# A helical minibinder against an Asl1-like glycosyl hydrolase

The surface covered by the binder combined a hydrophobic stretch near the target's N terminus with a helical patch of leucine, proline and tyrosine side chains bordered by polar groups. The target was an Asl1-like glycosyl hydrolase catalytic domain-containing protein from Eurotiales, and the binder was an 86-residue design with two helices.

Target sequence: MVSFKSLLTATTLATAVLAIPHGGHGHGSHKHRSTHVASKRSSSSKRGAAYTTASNVHTLSSGASGNGTVSWAYDWNMYADGSLPSNVEYVPMLWGSKMFGGWLTAIETALNSGSNYIMGFNEPDASSQASMTASEAASSYKKYITPYSGKAKLVTPAVTSSTTEGEGLSWMKSFLSECSECDMSVLAVHWYGTSADEFKSFVQEAMQVAEDNGLDETWVTEFALTSAESGSGDQSSAADFLDEVLPWLDSQSGVGRYAYYMCADGYLLSGEELSSSGKVYVA

Starting binder: MSKEKKEKVEKLIEEYEEIVEELMEEFEEIEERIFEAFVKMLKNTDDPEDIKELVKEYKKNMKILKAQFKKKLKKIKEAFIEELKK

Predicted structure:
Amino acid sequence: MVSFKSLLTATTLATAVLAIPHGGHGHGSHKHRSTHVASKRSSSSKRGAAYTTASNVHTLSSGASGNGTVSWAYDWNMYADGSLPSNVEYVPMLWGSKMFGGWLTAIETALNSGSNYIMGFNEPDASSQASMTASEAASSYKKYITPYSGKAKLVTPAVTSSTTEGEGLSWMKSFLSECSECDMSVLAVHWYGTSADEFKSFVQEAMQVAEDNGLDETWVTEFALTSAESGSGDQSSAADFLDEVLPWLDSQSGVGRYAYYMCADGYLLSGEELSSSGKVYVA
Amino acid sequence: MSKEKKEKVEKLIEEYEEIVEELMEEFEEIEERIFEAFVKMLKNTDDPEDIKELVKEYKKNMKILKAQFKKKLKKIKEAFIEELKK
Repeated sequence: MVSFKSLLTATTLATAVLAIPHGGHGHGSHKHRSTHVASKRSSSSKRGAAYTTASNVHTLSSGASGNGTVSWAYDWNMYADGSLPSNVEYVPMLWGSKMFGGWLTAIETALNSGSNYIMGFNEPDASSQASMTASEAASSYKKYITPYSGKAKLVTPAVTSSTTEGEGLSWMKSFLSECSECDMSVLAVHWYGTSADEFKSFVQEAMQVAEDNGLDETWVTEFALTSAESGSGDQSSAADFLDEVLPWLDSQSGVGRYAYYMCADGYLLSGEELSSSGKVYVA
Repeated sequence: MSKEKKEKVEKLIEEYEEIVEELMEEFEEIEERIFEAFVKMLKNTDDPEDIKELVKEYKKNMKILKAQFKKKLKKIKEAFIEELKK
């Protein structure tokens, strides 16, 4: 351990340390019996931010109230990129095999900074994403994520909404059958499609898979109309979609969290302001 | 040095020492947790090749942690120098 002594201190120094991406000082574990106390972050709102630029989370969160309160955020990474608002829990993700070599440092840093969940691989059912067989994913999950059981709640890999055999929930069922010892609590899915009815039907199917496999809840960690996926879509249609599905998601006891795709310009934001869909999302 | 400058310098040193101590405690806690996770993973395997890979990953993670600590210390020192110039 390198010891460093004697230099000046000031508000600027404190600000510089707080800006370093190691999170706030909100340890998820309080010094005493913290595991039986419900996390204040997890009990207030389901609504999260899927982001790549932390300033966008500040913009989104500052416009939020009530059920629109943004309580958590993730950036497809194992390290937070920039500081988040103090009331927003960062959730680390082990995106895929390229992150294995740095995982221990990243995950211990995130847990020390107040993260209470660990997200699994990103779309391992898709050849353009993490791309793993169910067996490979189960083996890697047991190796890298399962050891954190009891320190965090464990989220499955997030699958696409593909109905192709071996993708989507078909892949998820195979993975769960190979990962019965993985101590997972949350099933994660992504959805892109054309209607609120298709969305609700898919989420109901995902919740049934979670229940059938003894998982406590389902997260919808990416969702949007396909017309909105590229970030220049019709804001009116995106706003109408969110107006319909957000009250429904909030009413579903089997849905623990969700994050619209995404917290960025052209999506929930328009420059440094809320877009039409953003205003609906945080209302 | 003036009374005002002396008080500013003394306050800046005190804040710096608190921030560095806090950072060192964070580093030590994370270092210990990485070691504990590594030991737990080792207990779950008898495969020599798996053990070899876990050791390699442990060493890599410790190197990453040390680099992050050095980067944060460098930023704290830079902020200290900037504040001293004011």

All structures, and every verdict on whether binding grew, weakened or held, came from computation rather than measurement. Each candidate was made from the running best and compared with it, and substitutions were carried forward only where stated.

## The helical patch and its borders

The first candidate combined Glu26Lys, Ala37Asn and Met41Glu. Binder Met41 had rested on target Leu104 and Pro147, while Ala37 grazed the same patch and Glu26 grazed target Asn112. The set was predicted to destabilize the complex greatly. No reliable pose emerged, but placing a charge against nonpolar side chains was a plausible cost.

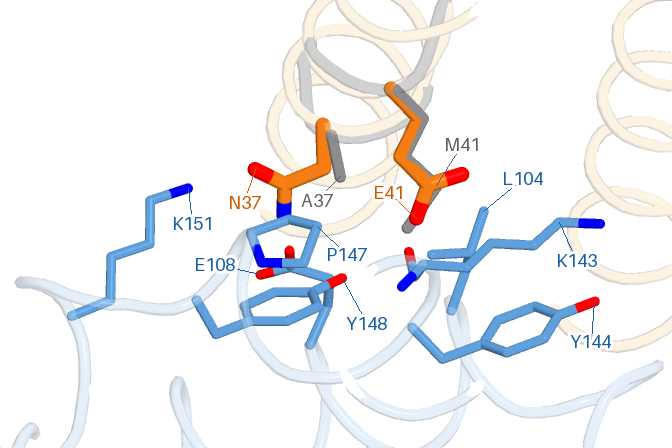
Met41Glu and Ala37Asn laid onto the earlier pose near target Leu104, Pro147 and Tyr148, with old side chains gray, new ones orange and target residues blue. Each close-up shows one of several predicted models, with close polar atoms joined by dashes; some don't hold up in repeat predictions, and the text doesn't count them.

Next came Glu15Ser, Asp50Tyr and Leu54Gln. Binder Asp50 had formed a salt bridge with target Lys143, Leu54 lay against that lysine, and Glu15 had no consistent partner. Strong destabilization was predicted, and the binder could not be placed with confidence. Removing both the charge pairing and the nonpolar cover of the lysine may have been responsible.

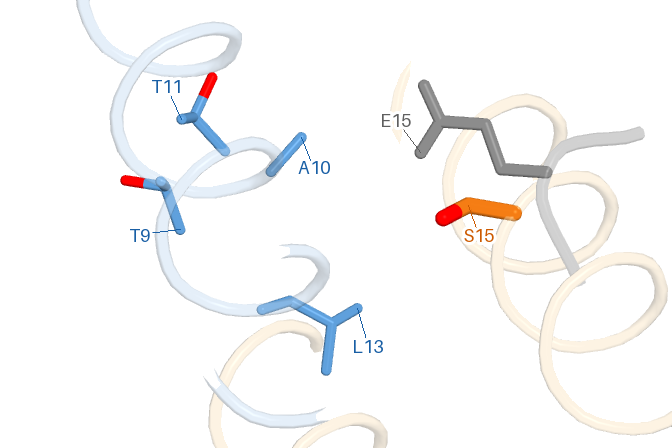
Glu15Ser beside target Thr9, Ala10, Thr11 and Leu13.

Arg33Tyr, Ile64Trp and Leu84Met spanned both helices. Binder Arg33 had leaned on target Glu108 and hydrogen-bonded to Asn112, binder Ile64 met target Thr105, and Leu84 made no lasting contact. This candidate was predicted to destabilize the complex severely. Its pose was uncertain, though either new aromatic ring could have fitted poorly against these polar residues.

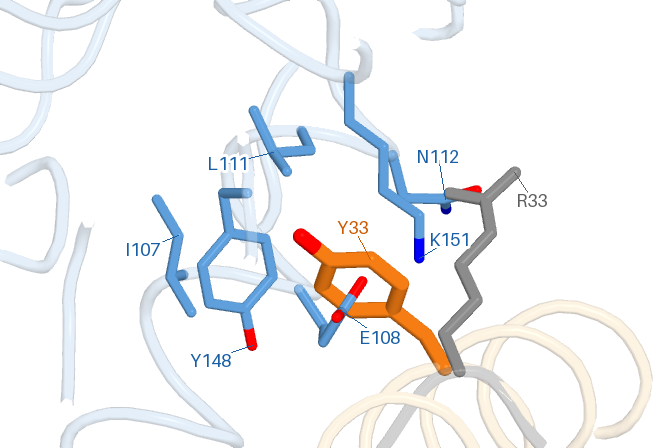
Arg33Tyr superimposed on the earlier pose near target Glu108 and Asn112.

Ile13Ser, Glu26Leu and Lys40Phe all fell in the first helix. Binder Lys40 had lain against target Pro147 and hydrogen-bonded to its backbone, Glu26 brushed target Asn112, and Ile13 had no regular partner. The prediction was a far less stable complex, with no settled pose. Phenylalanine's inability to donate the lysine's hydrogen bond offered one possible reason.

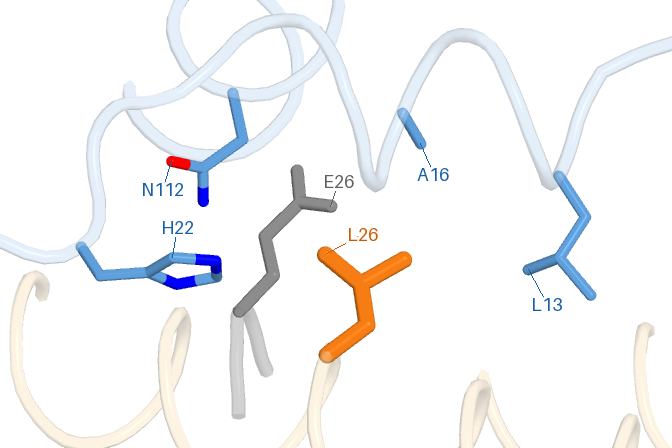
Glu26Leu with target Leu13, Ala16, His22 and Asn112.

Another candidate paired Arg33Tyr with Lys77Leu, replacing the arginine that met target Glu108 and Asn112 and a lysine outside the interface. A large loss of stability was predicted, without a dependable pose. Suspicion fell on the tyrosine, which lacked arginine's flexible reach and positive charge, although it was not tested alone.

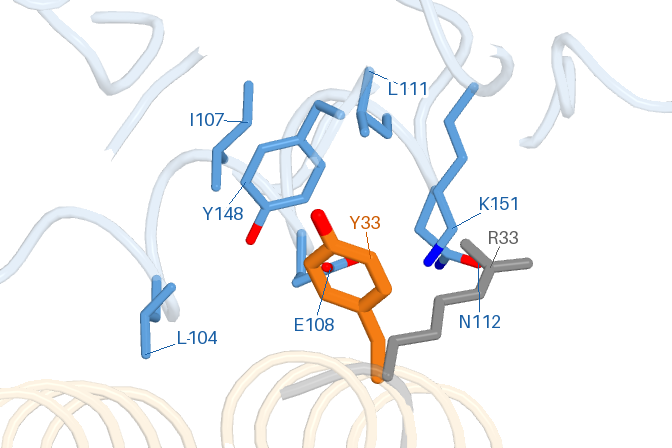
Arg33Tyr overlaid on the earlier pose near target Glu108, Asn112 and Tyr148.

## From the Leu13 loop to the Leu104 patch

Val20Asp, Glu29Ala and Ala79Val followed. Binder Ala79 had sat on target Leu13, Glu29 skimmed target Asn112, and Val20 made no persistent contact. Together they were predicted to destabilize the complex. The pose was unresolved, so the contacts offered no explanation.

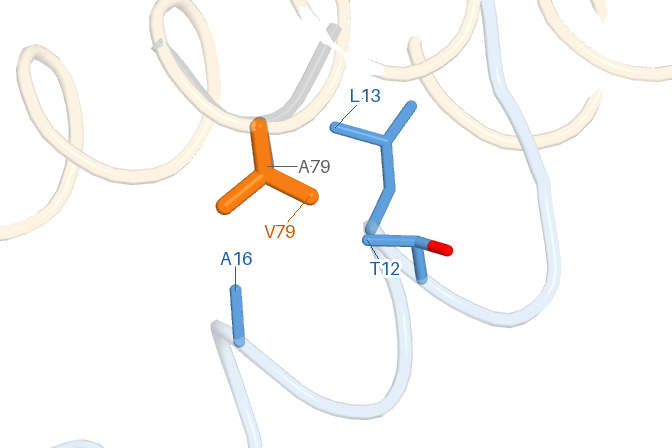
Ala79Val placed on the earlier pose beside target Thr12, Leu13 and Ala16.

The next candidate carried Glu7Lys, Ala37Met and Lys72Arg. Of the old residues, only Ala37 in the first helix had reached the target, lightly touching Leu104, Glu108 and Tyr148. These substitutions were predicted to stabilize the complex greatly, and all three entered the running best. In a shifted pose, Met37 nestled against target Leu104, Pro147, Tyr148 and Lys151, while Arg72 just reached target Leu13 and Lys7 stayed free. The long, flexible, nonpolar methionine probably filled space that alanine had left empty, though its share of the gain was not isolated.

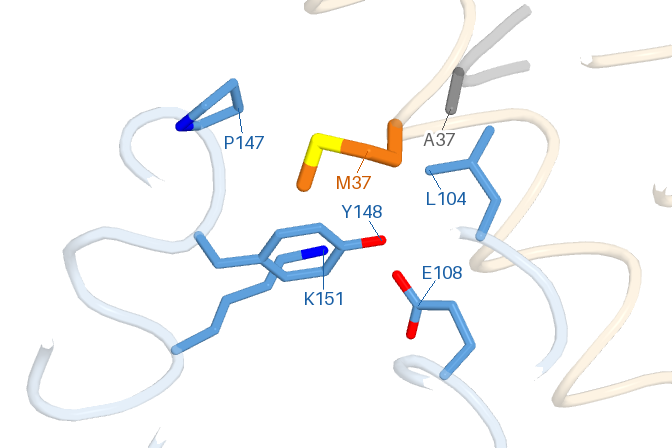
Ala37Met among target Leu104, Pro147, Tyr148 and Lys151.

## The rim at target Tyr79, Tyr144 and Asn112

Glu15Gln, Pro48Lys and Gln68Met came together. Binder Glu15 had by then lain against target Ser3 and Phe4, hydrogen-bonding to the latter's backbone. Gln68 in the second helix hydrogen-bonded to target Tyr79, and Pro48 had no partner. A more stable complex was predicted, and this candidate became the running best. The binder moved, with Met68 resting on target Tyr79 and Thr109, while Gln15 and Lys48 held no contacts and binder Glu18 lost a salt bridge to target Lys5. Nonpolar packing may have outweighed the polar bonds given up.

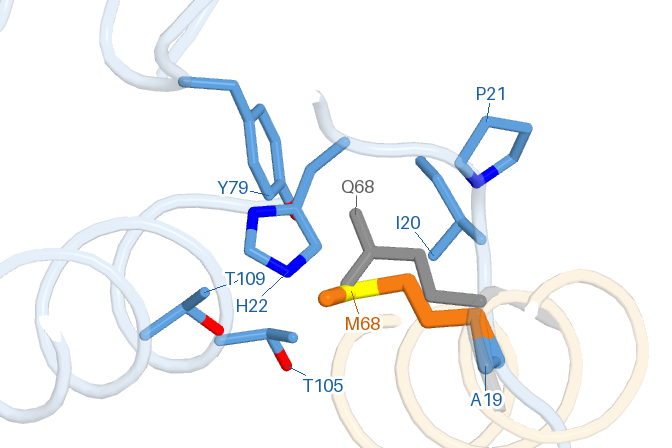
Gln68Met near target Tyr79, Thr105 and Thr109, with the old binder laid onto the new pose.

Arg33Lys and Glu57Lys altered two hydrogen-bonding residues. Binder Arg33 had engaged target Glu108 and Asn112, and Glu57 had bonded to target Tyr144. The pair was predicted to destabilize the complex sharply. As the pose moved, Lys33 kept its contact with target Glu108, but both it and binder Glu26 lacked the earlier bonds to Asn112. Lys57 still bonded to Tyr144 but sat close to target Lys143. Charge repulsion and the missing hydrogen bonds were both credible causes.

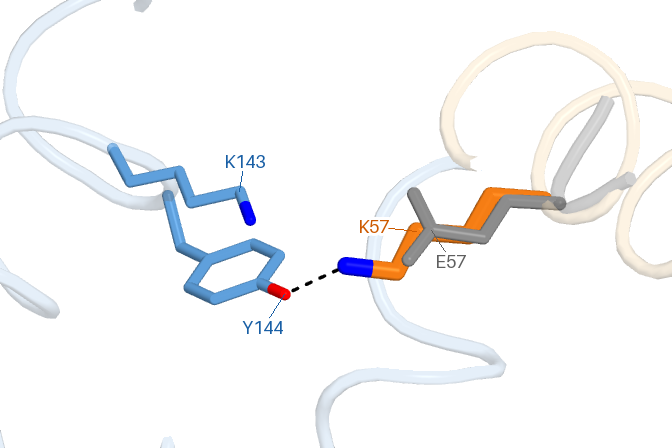
Glu57Lys beside target Lys143 and Tyr144, with the old binder laid onto the new pose.

With Glu29Asp and Lys75Glu, the changes lay at the periphery. Binder Glu29 had only brushed target Ser29 and Asn112, and Lys75 had no stable contact. The candidate was predicted to stabilize the complex, and both substitutions were kept. Asp29 merely grazed target Asn112 and Glu75 remained free, but the pose shifted, bringing binder Gln15, Ile19 and Leu23 onto target Leu8, Leu7 and Thr11, respectively. The benefit may have come from that packing, since the new side chains' own contacts did not explain it.

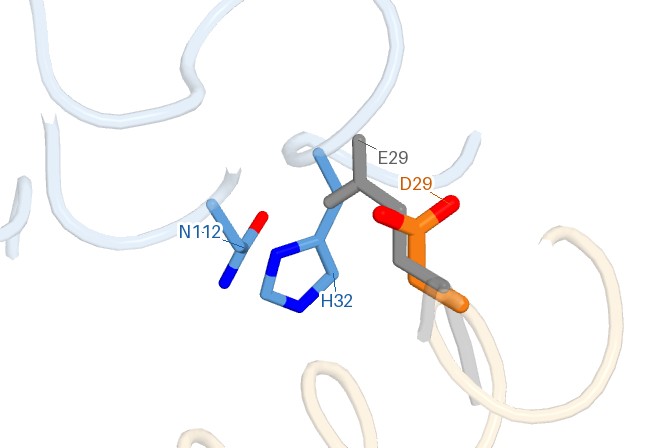
Glu29Asp near target His32 and Asn112, with the old binder laid onto the new pose.

Glu26Ile, Ile30Phe and Leu54Asp were tried next. Binder Glu26 had come to bridge two target regions, lying on Thr12 and Leu13 and hydrogen-bonding to both the Leu13 backbone and Asn112. Ile30 met target Thr109 and Asn112, and Leu54 covered target Lys143. Predicted stability fell steeply, and no trustworthy pose remained. Isoleucine could not have made the bridging bonds, though the bulkier ring or the loss of leucine might also have mattered.

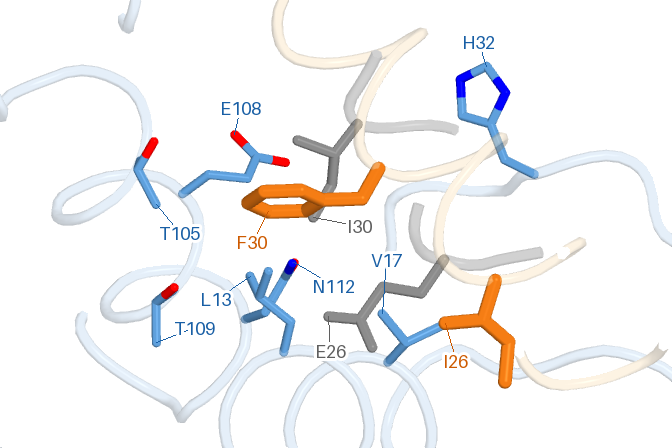
Glu26Ile and Ile30Phe with target Leu13, Thr109 and Asn112.

## The N-terminal stretch and adjoining polar contacts

Ile19Leu, Ala67Gln and Phe69Leu made up the following candidate. Binder Ile19 had touched target Phe4, Leu7, Leu8 and Thr11, Phe69 lay on target Leu13, and Ala67 was uninvolved. The complex was predicted to be about as stable as before, and the running best stood. Leu19 retained all its partners but Thr11, and Leu69 still met Leu13. Binder Leu23 also lost target Thr11, while binder Arg72 gained a hydrogen bond to target Thr15. Leucine apparently preserved enough nonpolar contact at both positions.

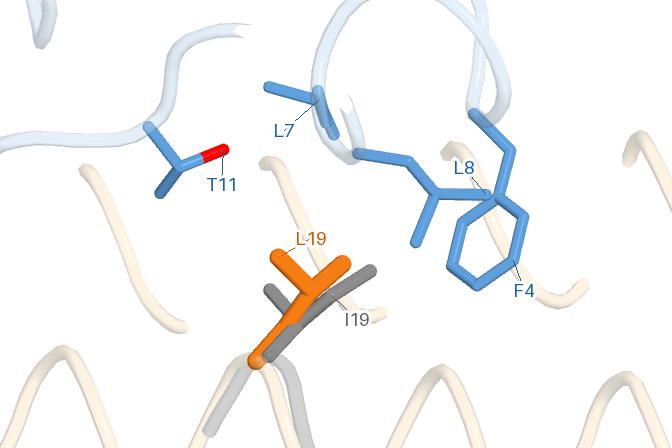
Ile19Leu against target Phe4, Leu7, Leu8 and Thr11.

In the second helix, Lys71Ala and Ile76Thr replaced a lysine with no target partner and an isoleucine resting on target Leu7. Destabilization was predicted. Neither new residue held a contact, and in the altered pose binder Gln15 left target Leu8 while binder Tyr16 and Ile19 left target Phe4. The smaller, more polar threonine probably loosened this hydrophobic cluster.

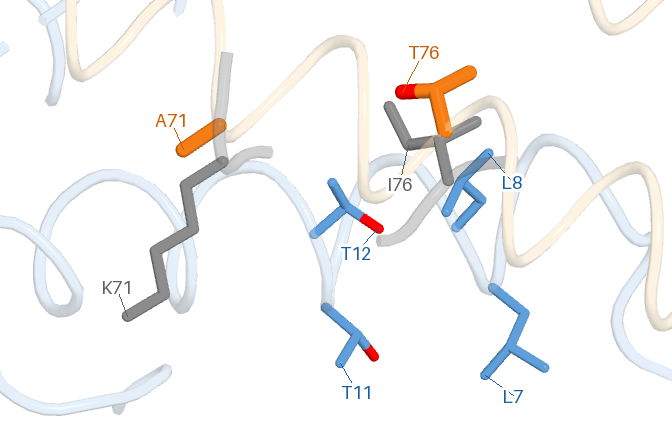
Ile76Thr and Lys71Ala with target Leu7, Leu8, Thr11 and Thr12.

Phe27Asn and Ala79Tyr then accompanied Arg33Tyr. Binder Phe27 had skimmed target Leu13, Ala79 lay on target Phe4, and Arg33 still engaged target Glu108 and Asn112. The trio was predicted to destabilize the complex heavily, leaving its arrangement uncertain. Every candidate containing Tyr33 had fared similarly, which suggested a poor fit there, although accompanying substitutions could have contributed each time.

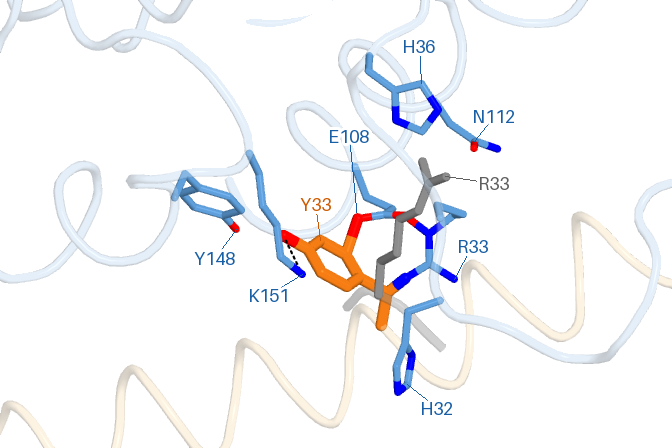
Binder Arg33Tyr near target Glu108, Asn112, Tyr148 and Lys151.

A further candidate joined Glu26Gln, Asp29Tyr and Glu57Ala. Binder Glu26 had linked target Leu13 and Asn112, Asp29 grazed that asparagine, and Glu57 met target Gly101 and hydrogen-bonded to Tyr144. A much less stable complex was predicted. Tyr29 settled against Asn112, but Gln26 and Ala57 kept only glancing contacts. Binder Arg33 lost its bond to Asn112 and lay near the like charge of target Lys151. The added packing seemingly could not repay the lost hydrogen bonds.

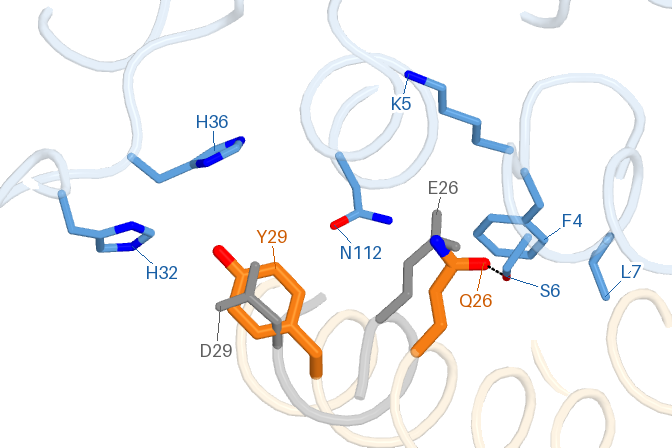
Glu26Gln and Asp29Tyr with target Phe4, His32, His36 and Asn112.

Gln15Val and Leu23Ile put beta-branched side chains into the first helix. Binder Gln15 had lain on target Phe4 and Leu8, and Leu23 on target Thr11 and Leu13. This pair was predicted to destabilize the complex. The pose changed, with Val15 meeting Leu13, Ile23 disengaging, and binder Leu12 and Tyr16 losing target Phe4. Side-chain shape and reach appeared to matter here beyond hydrophobicity alone.

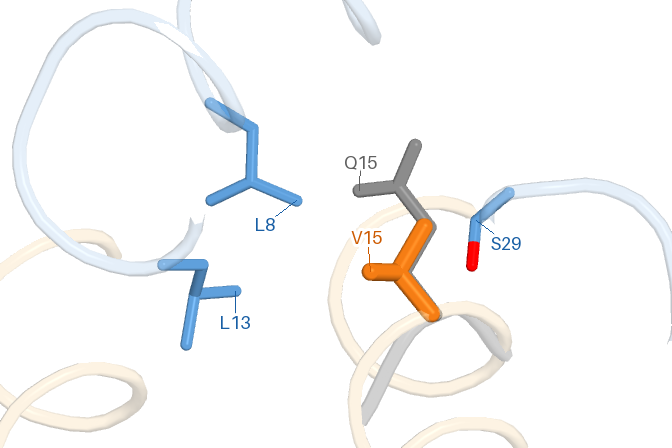
Gln15Val near target Leu8, Leu13 and Ser29, with the old binder laid onto the new pose.

Glu26Pro, Met41Arg and Phe69Gln touched separate parts of the interface. Binder Glu26 had bonded to target Leu13 and Asn112, Met41 covered target Leu104, Tyr144 and Pro147, and Phe69 met target Leu13. Severe destabilization was predicted. In the displaced pose, Pro26 scarcely reached Asn112, Gln69 had no partner, and Arg41 lay against target Tyr144 and Lys143, which lost its salt bridge with binder Asp50. Repulsion between like charges, a proline within a helix and reduced nonpolar contact could each have played a part.

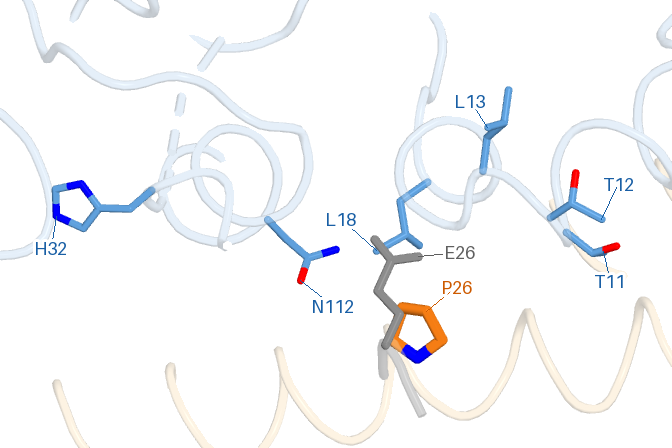
Glu26Pro with target Thr12, Leu13 and Asn112.

## The whole interface

The overall best design carried Glu7Lys, Glu15Gln, Glu29Asp, Ala37Met, Pro48Lys, Gln68Met, Lys72Arg and Lys75Glu. It was predicted to form a far more stable complex than the starting binder, with a confidently modelled interface.

Final binder: MSKEKKKKVEKLIEQYEEIVEELMEEFEDIEERIFEMFVKMLKNTDDKEDIKELVKEYKKNMKILKAMFKKRLKEIKEAFIEELKK

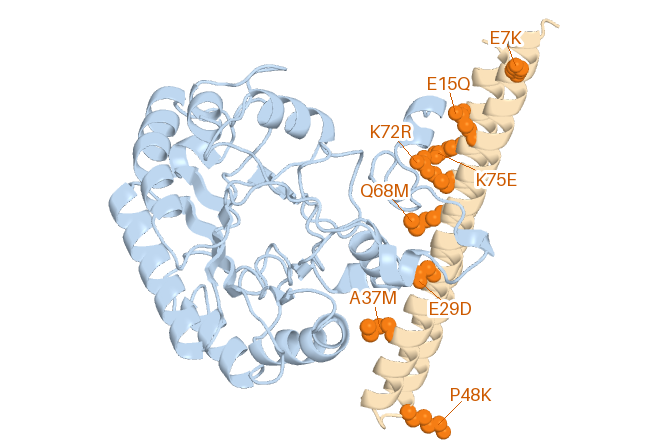
The final complex, with the target pale blue, the binder pale orange and side chains that differ from the start as orange spheres.

The predictions favored flexible nonpolar side chains, here methionines, at binder positions 37 and 41 over target Leu104 and Pro147, and at position 68 beside target Tyr79. They also favored hydrophobic residues at binder positions 19, 23, 69 and 76 along the target stretch from Phe4 to Leu13, with leucine tolerated at 19 and 69.

Around these patches, the preferred designs kept binder Glu26 and Arg33 bonded to target Asn112, binder Lys40 to the backbone of target Pro147, binder Asp50 to target Lys143, and binder Glu57 to target Tyr144. Binder Asn61 hydrogen-bonded to target Gly101, Leu104 and Thr105 but was never varied.

The predictions disfavored candidates with positive charge near target Lys143, tyrosine at binder position 33, any tested replacement of Glu26, or polar residues at binder positions 41, 54 and 76. Because substitutions always came in groups, each of these preferences remained an inference.